# Point mutations in a minibinder against a pentapeptide repeat protein

The target was a pentapeptide repeat protein from Cyanobacteriota.

Target sequence: MKTRLAISELFDRYSMGQRDFRDIDLHDVILSWSNLSDIDLSGANLSISIVEGICLSDAKLCQVNMSHSDITVADLCCADLSQANLYKADLRGADLTGANLTHADLRGADLTGANLKNTKFLKTNLTGARFRKSELSDAIFCS

Starting binder sequence: MRKERKLRALEEWTEMVQSPEYKKDTAAWIVKKAGLLGLSPEKQKEEAEKILEEFRERILKRILEAEDQ

Folding the sequences together gives this model.
């Protein structure tokens, strides 16, 4: 049902100013080291993708599927990841400052080394997620 | 077959990072993310290209070492 988009076409449209990419199919792609700040990928499928070093700051990622994806060292500052599927995602070293993970599924995700300052974990499923205890000091677990 | 899909994805990514559209929008991001702002513009470009090539080599190795399903 979701429209598959080639990564070259995605980036071409983004470079021309398009930001609405809701509900597209980008599963099993590589988008590492791309600047996609402010993009709207809400409802998109990015499962099993490699997005190391991607910039998704201020992105709308509501209900995005990023399960089993390599999101290492990504910039997710202030991203809206509410209801995102991050099951077994690799988020090591990612910058989640100010990100919204309300109702997100982070079961088995690896958050080791992530920046969690002001990150919202309201009703977030963290079962089996990995992180250092010190990384949680600035996170928000309650509203 | 899974390896073949991932190798195709890496090829597509490799072509994308060589495109003018990618270079227009992403060069500043890589420079900022990798802490290269203190270098000359020529050195910034050299180091950014090294990051991309090292990433490509690392991902290729990972794909080739993965077990098929």
């Amino acid at each position: 049902m979701k429209t598959r988009l080639a990564i070259s076409e995605l980036f071409d449209r983004y470079s021309m100013g398009q930001r609405d990419f809701r509900d597209i199919d980008l599963h099993d792609v590589i988008l590492s080291w791309s600047n996609l700040s402010d993009i709207d990928l809400s409802g998109a499928n990015l499962s099993i993708s490699i997005v190391e070093g991607i910039c998704l700051s201020d992105a709308k990622l509501c209900q995005v599927n990023m399960s089993h994806s390599d999101i290492t060292v990504a910039d997710l500052c202030c991203a809206d990841l509410s209801q995102a599927n991050l099951y077994k995602a690799d988020l090591r070293g990612a910058d989640l400052t100010g990100a919204n993970l309300t109702h997100a599924d982070l079961r088995g995700a690896d958050l080791t080394g992530a920046n969690l300052k002001n990150t919202k974990f309201l009703k977030t499923n963290l079962t089996g997620a990995r992180f250092r205890k010190s990384e949680l000091s600035d996170a928000i677990f309650c509203s | 077959m899974r390896k073949e899909r991932k190798l195709r994805a890496l090829e597509e990514w490799t072509e994308m990072v060589q495109s003018p559209e990618y270079k227009k929008d992403t060069a500043a991001w890589i420079v900022k993310k990798a802490g290269l702002l203190g270098l000359s513009p020529e050195k910034q470009k050299e180091e950014a290209e090294k990051i991309l090539e090292e990433f490509r080599e690392r991902i290729l190795k990972r794909i080739l070492e993965a077990e098929d399903q």

All structures and binding effects described here were computed, not measured.

## p.Lys33Val

Swapping in p.Lys33Val was predicted to weaken binding. Lys33, in the binder's second helix, had rested against target Trp33 and Val73 and hydrogen-bonded to the Val73 backbone. Valine retained only the tryptophan contact, probably because it is short and its side chain cannot donate a hydrogen bond. The starting design remained the running best.

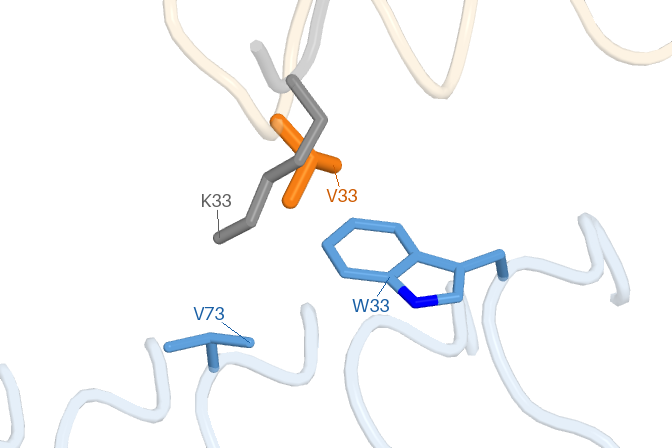
Binder mutation p.Lys33Val with target Trp33 and Val73, showing the old side chain in gray, the new one in orange and target residues in blue. In every panel, a dashed line is a polar contact in that particular model; some don't hold up in repeat predictions, and the text doesn't count them.

## p.Ala9Lys

The computed effect of p.Ala9Lys on binding, judged against the running best, was a reduction. Both residues touched target Ile30 from the first helix, but lysine brought a positive charge near target Arg4, and binder Lys6 lost its salt bridge to target Asp28. Either change could have contributed, and the mutation was dropped.

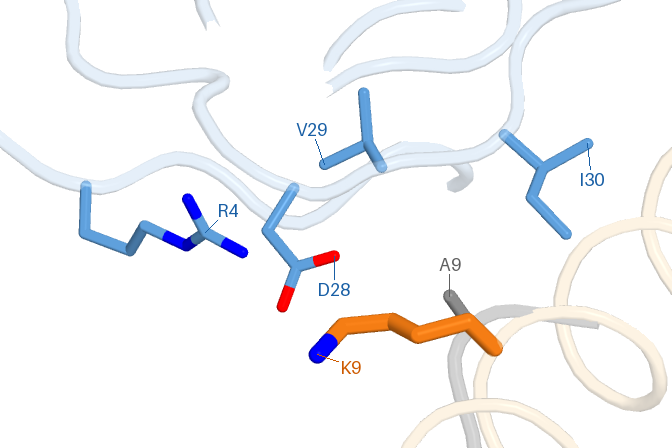
Mutation p.Ala9Lys with target Arg4, Asp28, Val29 and Ile30.

## p.Asp25Pro

When introduced into this binder, p.Asp25Pro severely impaired predicted binding and was discarded. Asp25, in the second helix, had only grazed target Ser15 and Asn35. The variant could not be placed reliably on the target, so its contacts were unknown. Proline lacks a backbone amide hydrogen and may have distorted the helix.

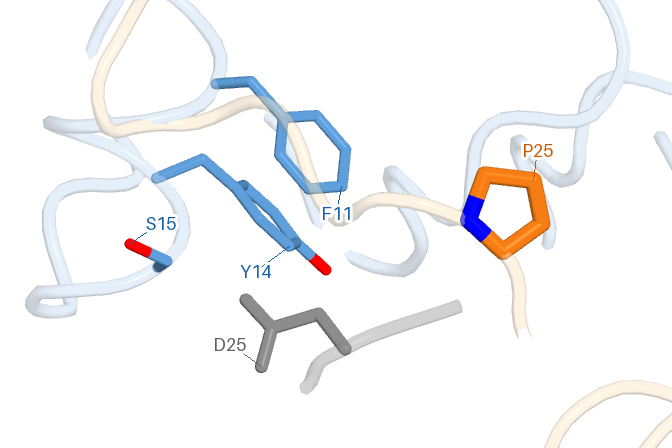
The p.Asp25Pro variant laid onto the earlier design's pose, with target Phe11, Tyr14 and Ser15.

## p.Ile51Met

With p.Ile51Met installed, the design was modelled as a roughly equivalent binder. Both side chains lay against target Trp33 from the third helix, suggesting that a flexible hydrophobic residue served about as well as a branched one. Isoleucine was retained.

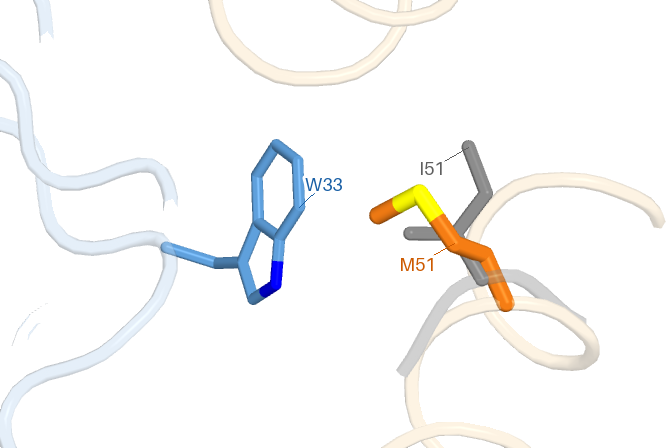
Mutation p.Ile51Met beside target Trp33.

## p.Met16His

Swapping in p.Met16His left predicted binding about the same. Met16, in the first helix, had contacted target Ile7 and Phe11. Histidine kept Phe11, gave up Ile7 and hydrogen-bonded to target Ser34, while binder Tyr22 lost its own contact with Phe11. The polar gain may have offset the lost packing, and the running best was unchanged.

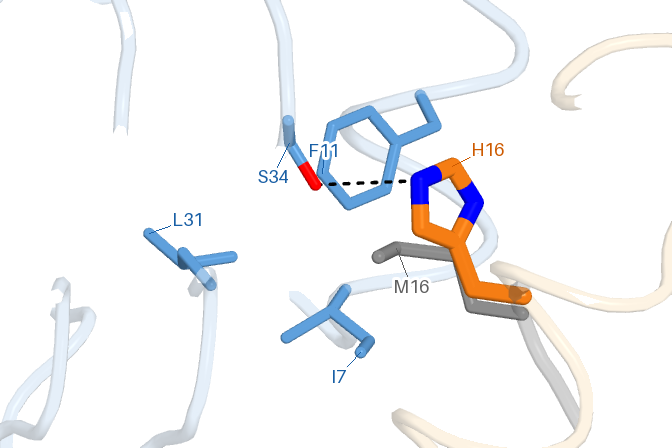
Mutation p.Met16His with target Ile7, Phe11, Leu31 and Ser34.

## p.Asp25Ala

The modelled effect of p.Asp25Ala on binding was essentially neutral. Unlike the loosely engaged aspartate, alanine settled against target Phe11 and Tyr14, and its backbone hydrogen-bonded to target Asn35. Binder Tyr22 also reached target Ser34. The contacts did not explain why these additions brought no benefit, and the mutation was not kept.

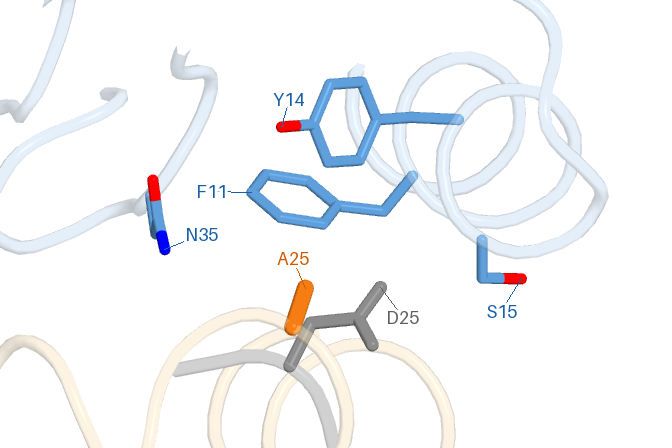
Mutation p.Asp25Ala with target Phe11, Tyr14, Ser15 and Asn35.

## p.Tyr22His

Introducing p.Tyr22His improved predicted binding, and this variant became the running best. Tyr22, in the loop between the binder's first two helices, had touched target Phe11 and Trp33 and hydrogen-bonded to the Trp33 backbone. Histidine stayed against Phe11 but bonded to target Asp12 instead.

Binder Trp29 gained contact with target Trp33 and Ser34, whereas binder Met16 and Thr26 lost their packing against target Ile7 and Ser34, respectively. The smaller ring, able to donate a hydrogen bond to a carboxylate, may have suited this site better, although the neighbouring shifts could also have contributed.

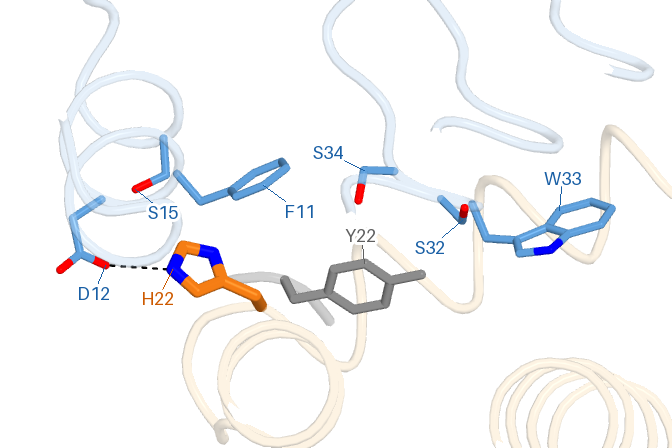
Mutation p.Tyr22His with target residues including Phe11, Asp12, Trp33 and Ser34.

## p.Ile59Met

With p.Ile59Met installed, the design was expected to bind about as well as the running best, which now carried His22. Either residue met target Ile50 from the third helix. Binder Lys6 gained packing against target Asp28 and a hydrogen bond to the backbone of target Ile48, and binder Met16 regained target Ile7. These additions gave no clear advantage, and isoleucine stayed.

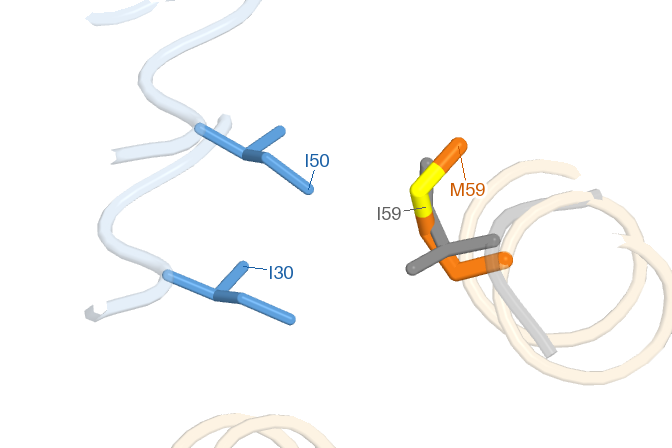
Mutation p.Ile59Met with target Ile30 and Ile50.

## p.Lys33Met

Swapping in p.Lys33Met left a far weaker predicted binder, which was discarded. Methionine preserved contact with target Trp33 but lost both the packing and the backbone hydrogen bond at target Val73, although binder Met16 recovered target Ile7. Since a long nonpolar chain failed as well as a short one, lysine's amino group probably mattered. The contacts did not explain why the penalty was larger than for valine.

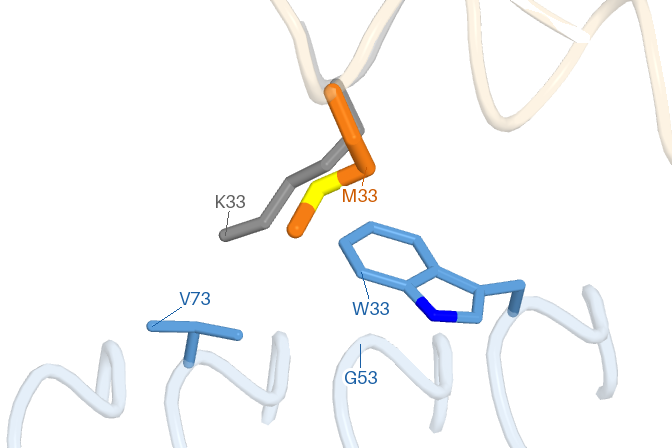
Mutation p.Lys33Met with target Trp33, Gly53 and Val73.

## p.Glu21Lys

The predicted effect of p.Glu21Lys on binding, judged against the running best, was about neutral. Binder loop residue Glu21 had no persistent target contact in that design, whereas lysine formed a salt bridge with target Asp12. Competition from water may have limited the value of this ion pair. The mutation was not carried forward.

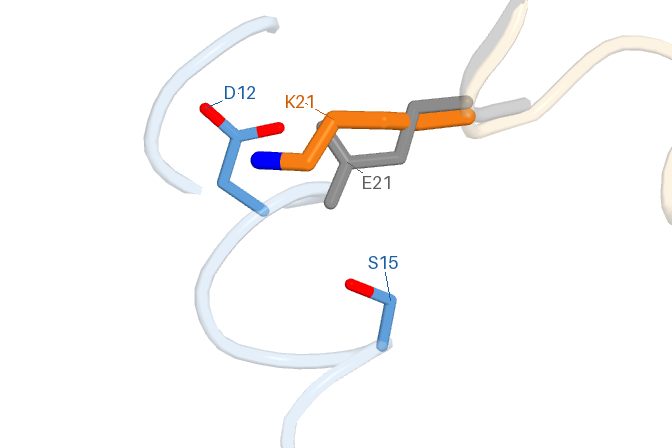
Mutation p.Glu21Lys with target Asp12 and Ser15.

## p.Glu12Ile

When introduced into the first helix, p.Glu12Ile impaired computed binding and was rejected. Glutamate had only brushed target Ile7. Isoleucine packed against it, but binder Trp29 lost contact with target Ser34. The new hydrophobic pairing might have shifted the binder's seating, though the contacts established no clear cause.

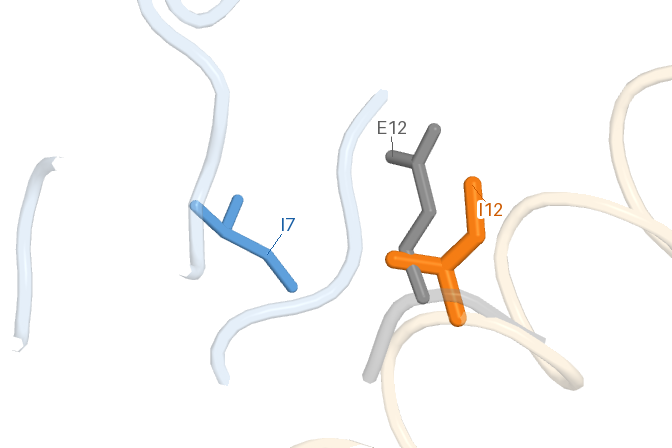
Mutation p.Glu12Ile beside target Ile7.

## p.Glu21Gln

With p.Glu21Gln installed, the binder was predicted to be about equivalent, and glutamate was kept. Neither residue engaged the target consistently. Similar outcomes for negative, positive and neutral side chains suggested that charge mattered little at this loop position.

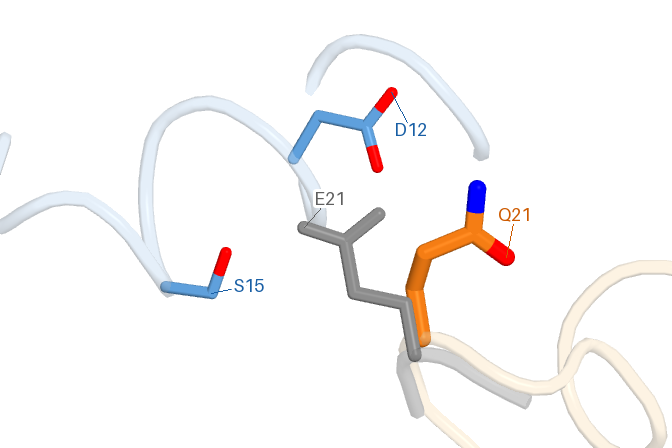
Mutation p.Glu21Gln with target Asp12 and Ser15.

## p.Ile51Val

Swapping in p.Ile51Val left modelled binding largely unchanged. The shorter valine still reached target Trp33, and binder Met16 regained target Ile7. Together with the methionine variant, this implied that position 51 accepted hydrophobic side chains of several shapes. The running best stood.

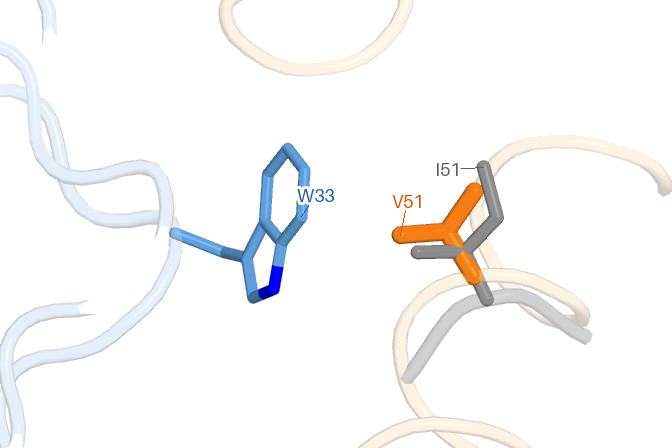
Mutation p.Ile51Val beside target Trp33.

## p.Ile30Thr

The computed effect of p.Ile30Thr on binding was close to neutral. Threonine, like isoleucine, leaned on target Trp33 from the second helix. Its similar branching and its methyl group probably preserved enough of the contact despite the added hydroxyl. The mutation was not adopted.

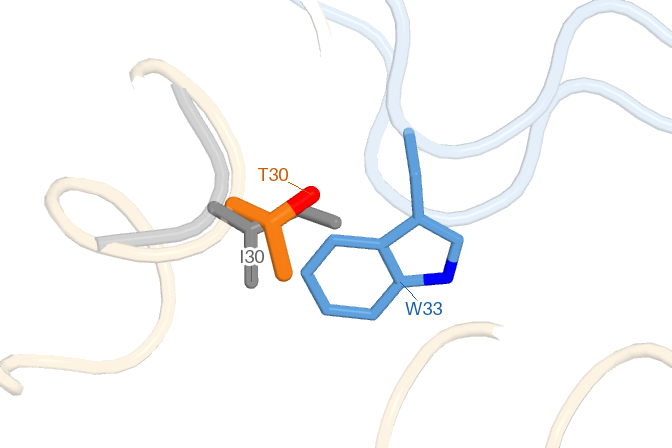
Mutation p.Ile30Thr beside target Trp33.

## p.Thr26Leu

When introduced into the second helix, p.Thr26Leu weakened predicted binding and was set aside. Leucine packed against target Trp33, which threonine had scarcely reached. Binder Lys6 gained packing against target Asp28, while binder Trp29 lost target Ser34. Added hydrophobic bulk alone was apparently insufficient, and leucine's forked shape may have fitted poorly.

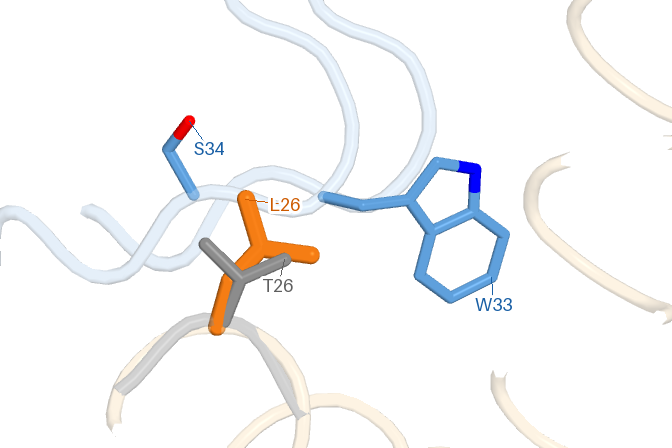
Mutation p.Thr26Leu with target Trp33 and Ser34.

## p.Thr26Phe

With p.Thr26Phe installed, the design was predicted to be a superior binder and became the running best. In place of threonine's marginal contact, phenylalanine spanned target Phe11, Trp33 and Ser34. Binder Lys6 gained packing against target Asp28 and a hydrogen bond to the backbone of target Ile48, and binder Met16 regained target Ile7. The flat ring probably helped by bridging the target's aromatic side chains, which leucine had not done.

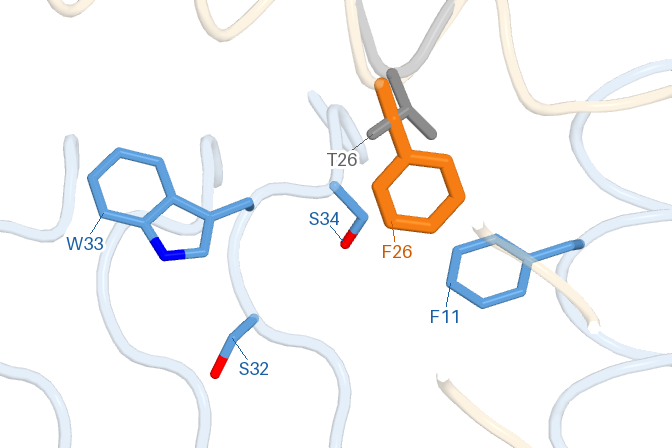
Mutation p.Thr26Phe with target Phe11, Ser32, Trp33 and Ser34.

## The design carrying p.Tyr22His and p.Thr26Phe

The best design overall combined p.Tyr22His and p.Thr26Phe. It was predicted to bind far better than the starting design, and its interface was modelled with confidence.

Final binder sequence: MRKERKLRALEEWTEMVQSPEHKKDFAAWIVKKAGLLGLSPEKQKEEAEKILEEFRERILKRILEAEDQ

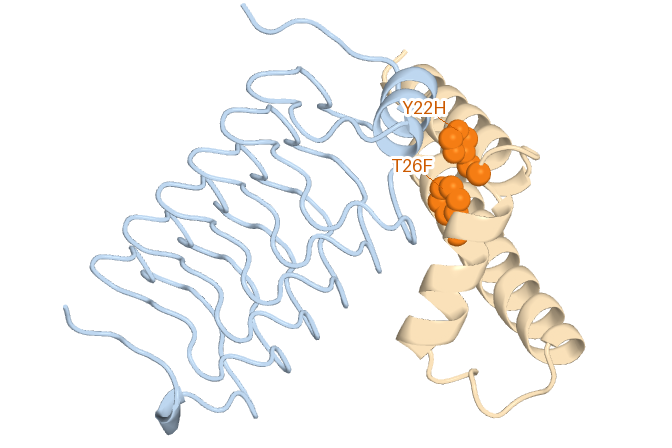
The whole final complex, with the target in pale blue, the binder in pale orange and the side chains of binder His22 and Phe26 as orange spheres.

The predictions favored a binder that covered the target's aromatic and aliphatic surface with hydrophobic side chains. Binder Phe26, Trp29, Ile30, Ile51, Leu52 and Phe55 gathered around target Trp33, while binder Met16, His22 and Phe26 covered target Phe11. Binder Ala9, Leu10, Trp13 and Phe55 met target Ile30. Binder Lys6, Arg58 and Arg62 formed salt bridges with target Asp28, Glu52 and Asp70, respectively, although these positions were never varied.

The clearest preferences in the binder were for an aromatic ring at position 26, a histidine at 22 able to bond to target Asp12, and a lysine at 33 reaching the backbone of target Val73. Positions 16, 21, 30, 51 and 59 tolerated the substitutions tried. The predictions argued against proline at 25, nonpolar replacements at 33, a positive charge at 9 beside target Arg4, isoleucine at 12 and leucine at 26.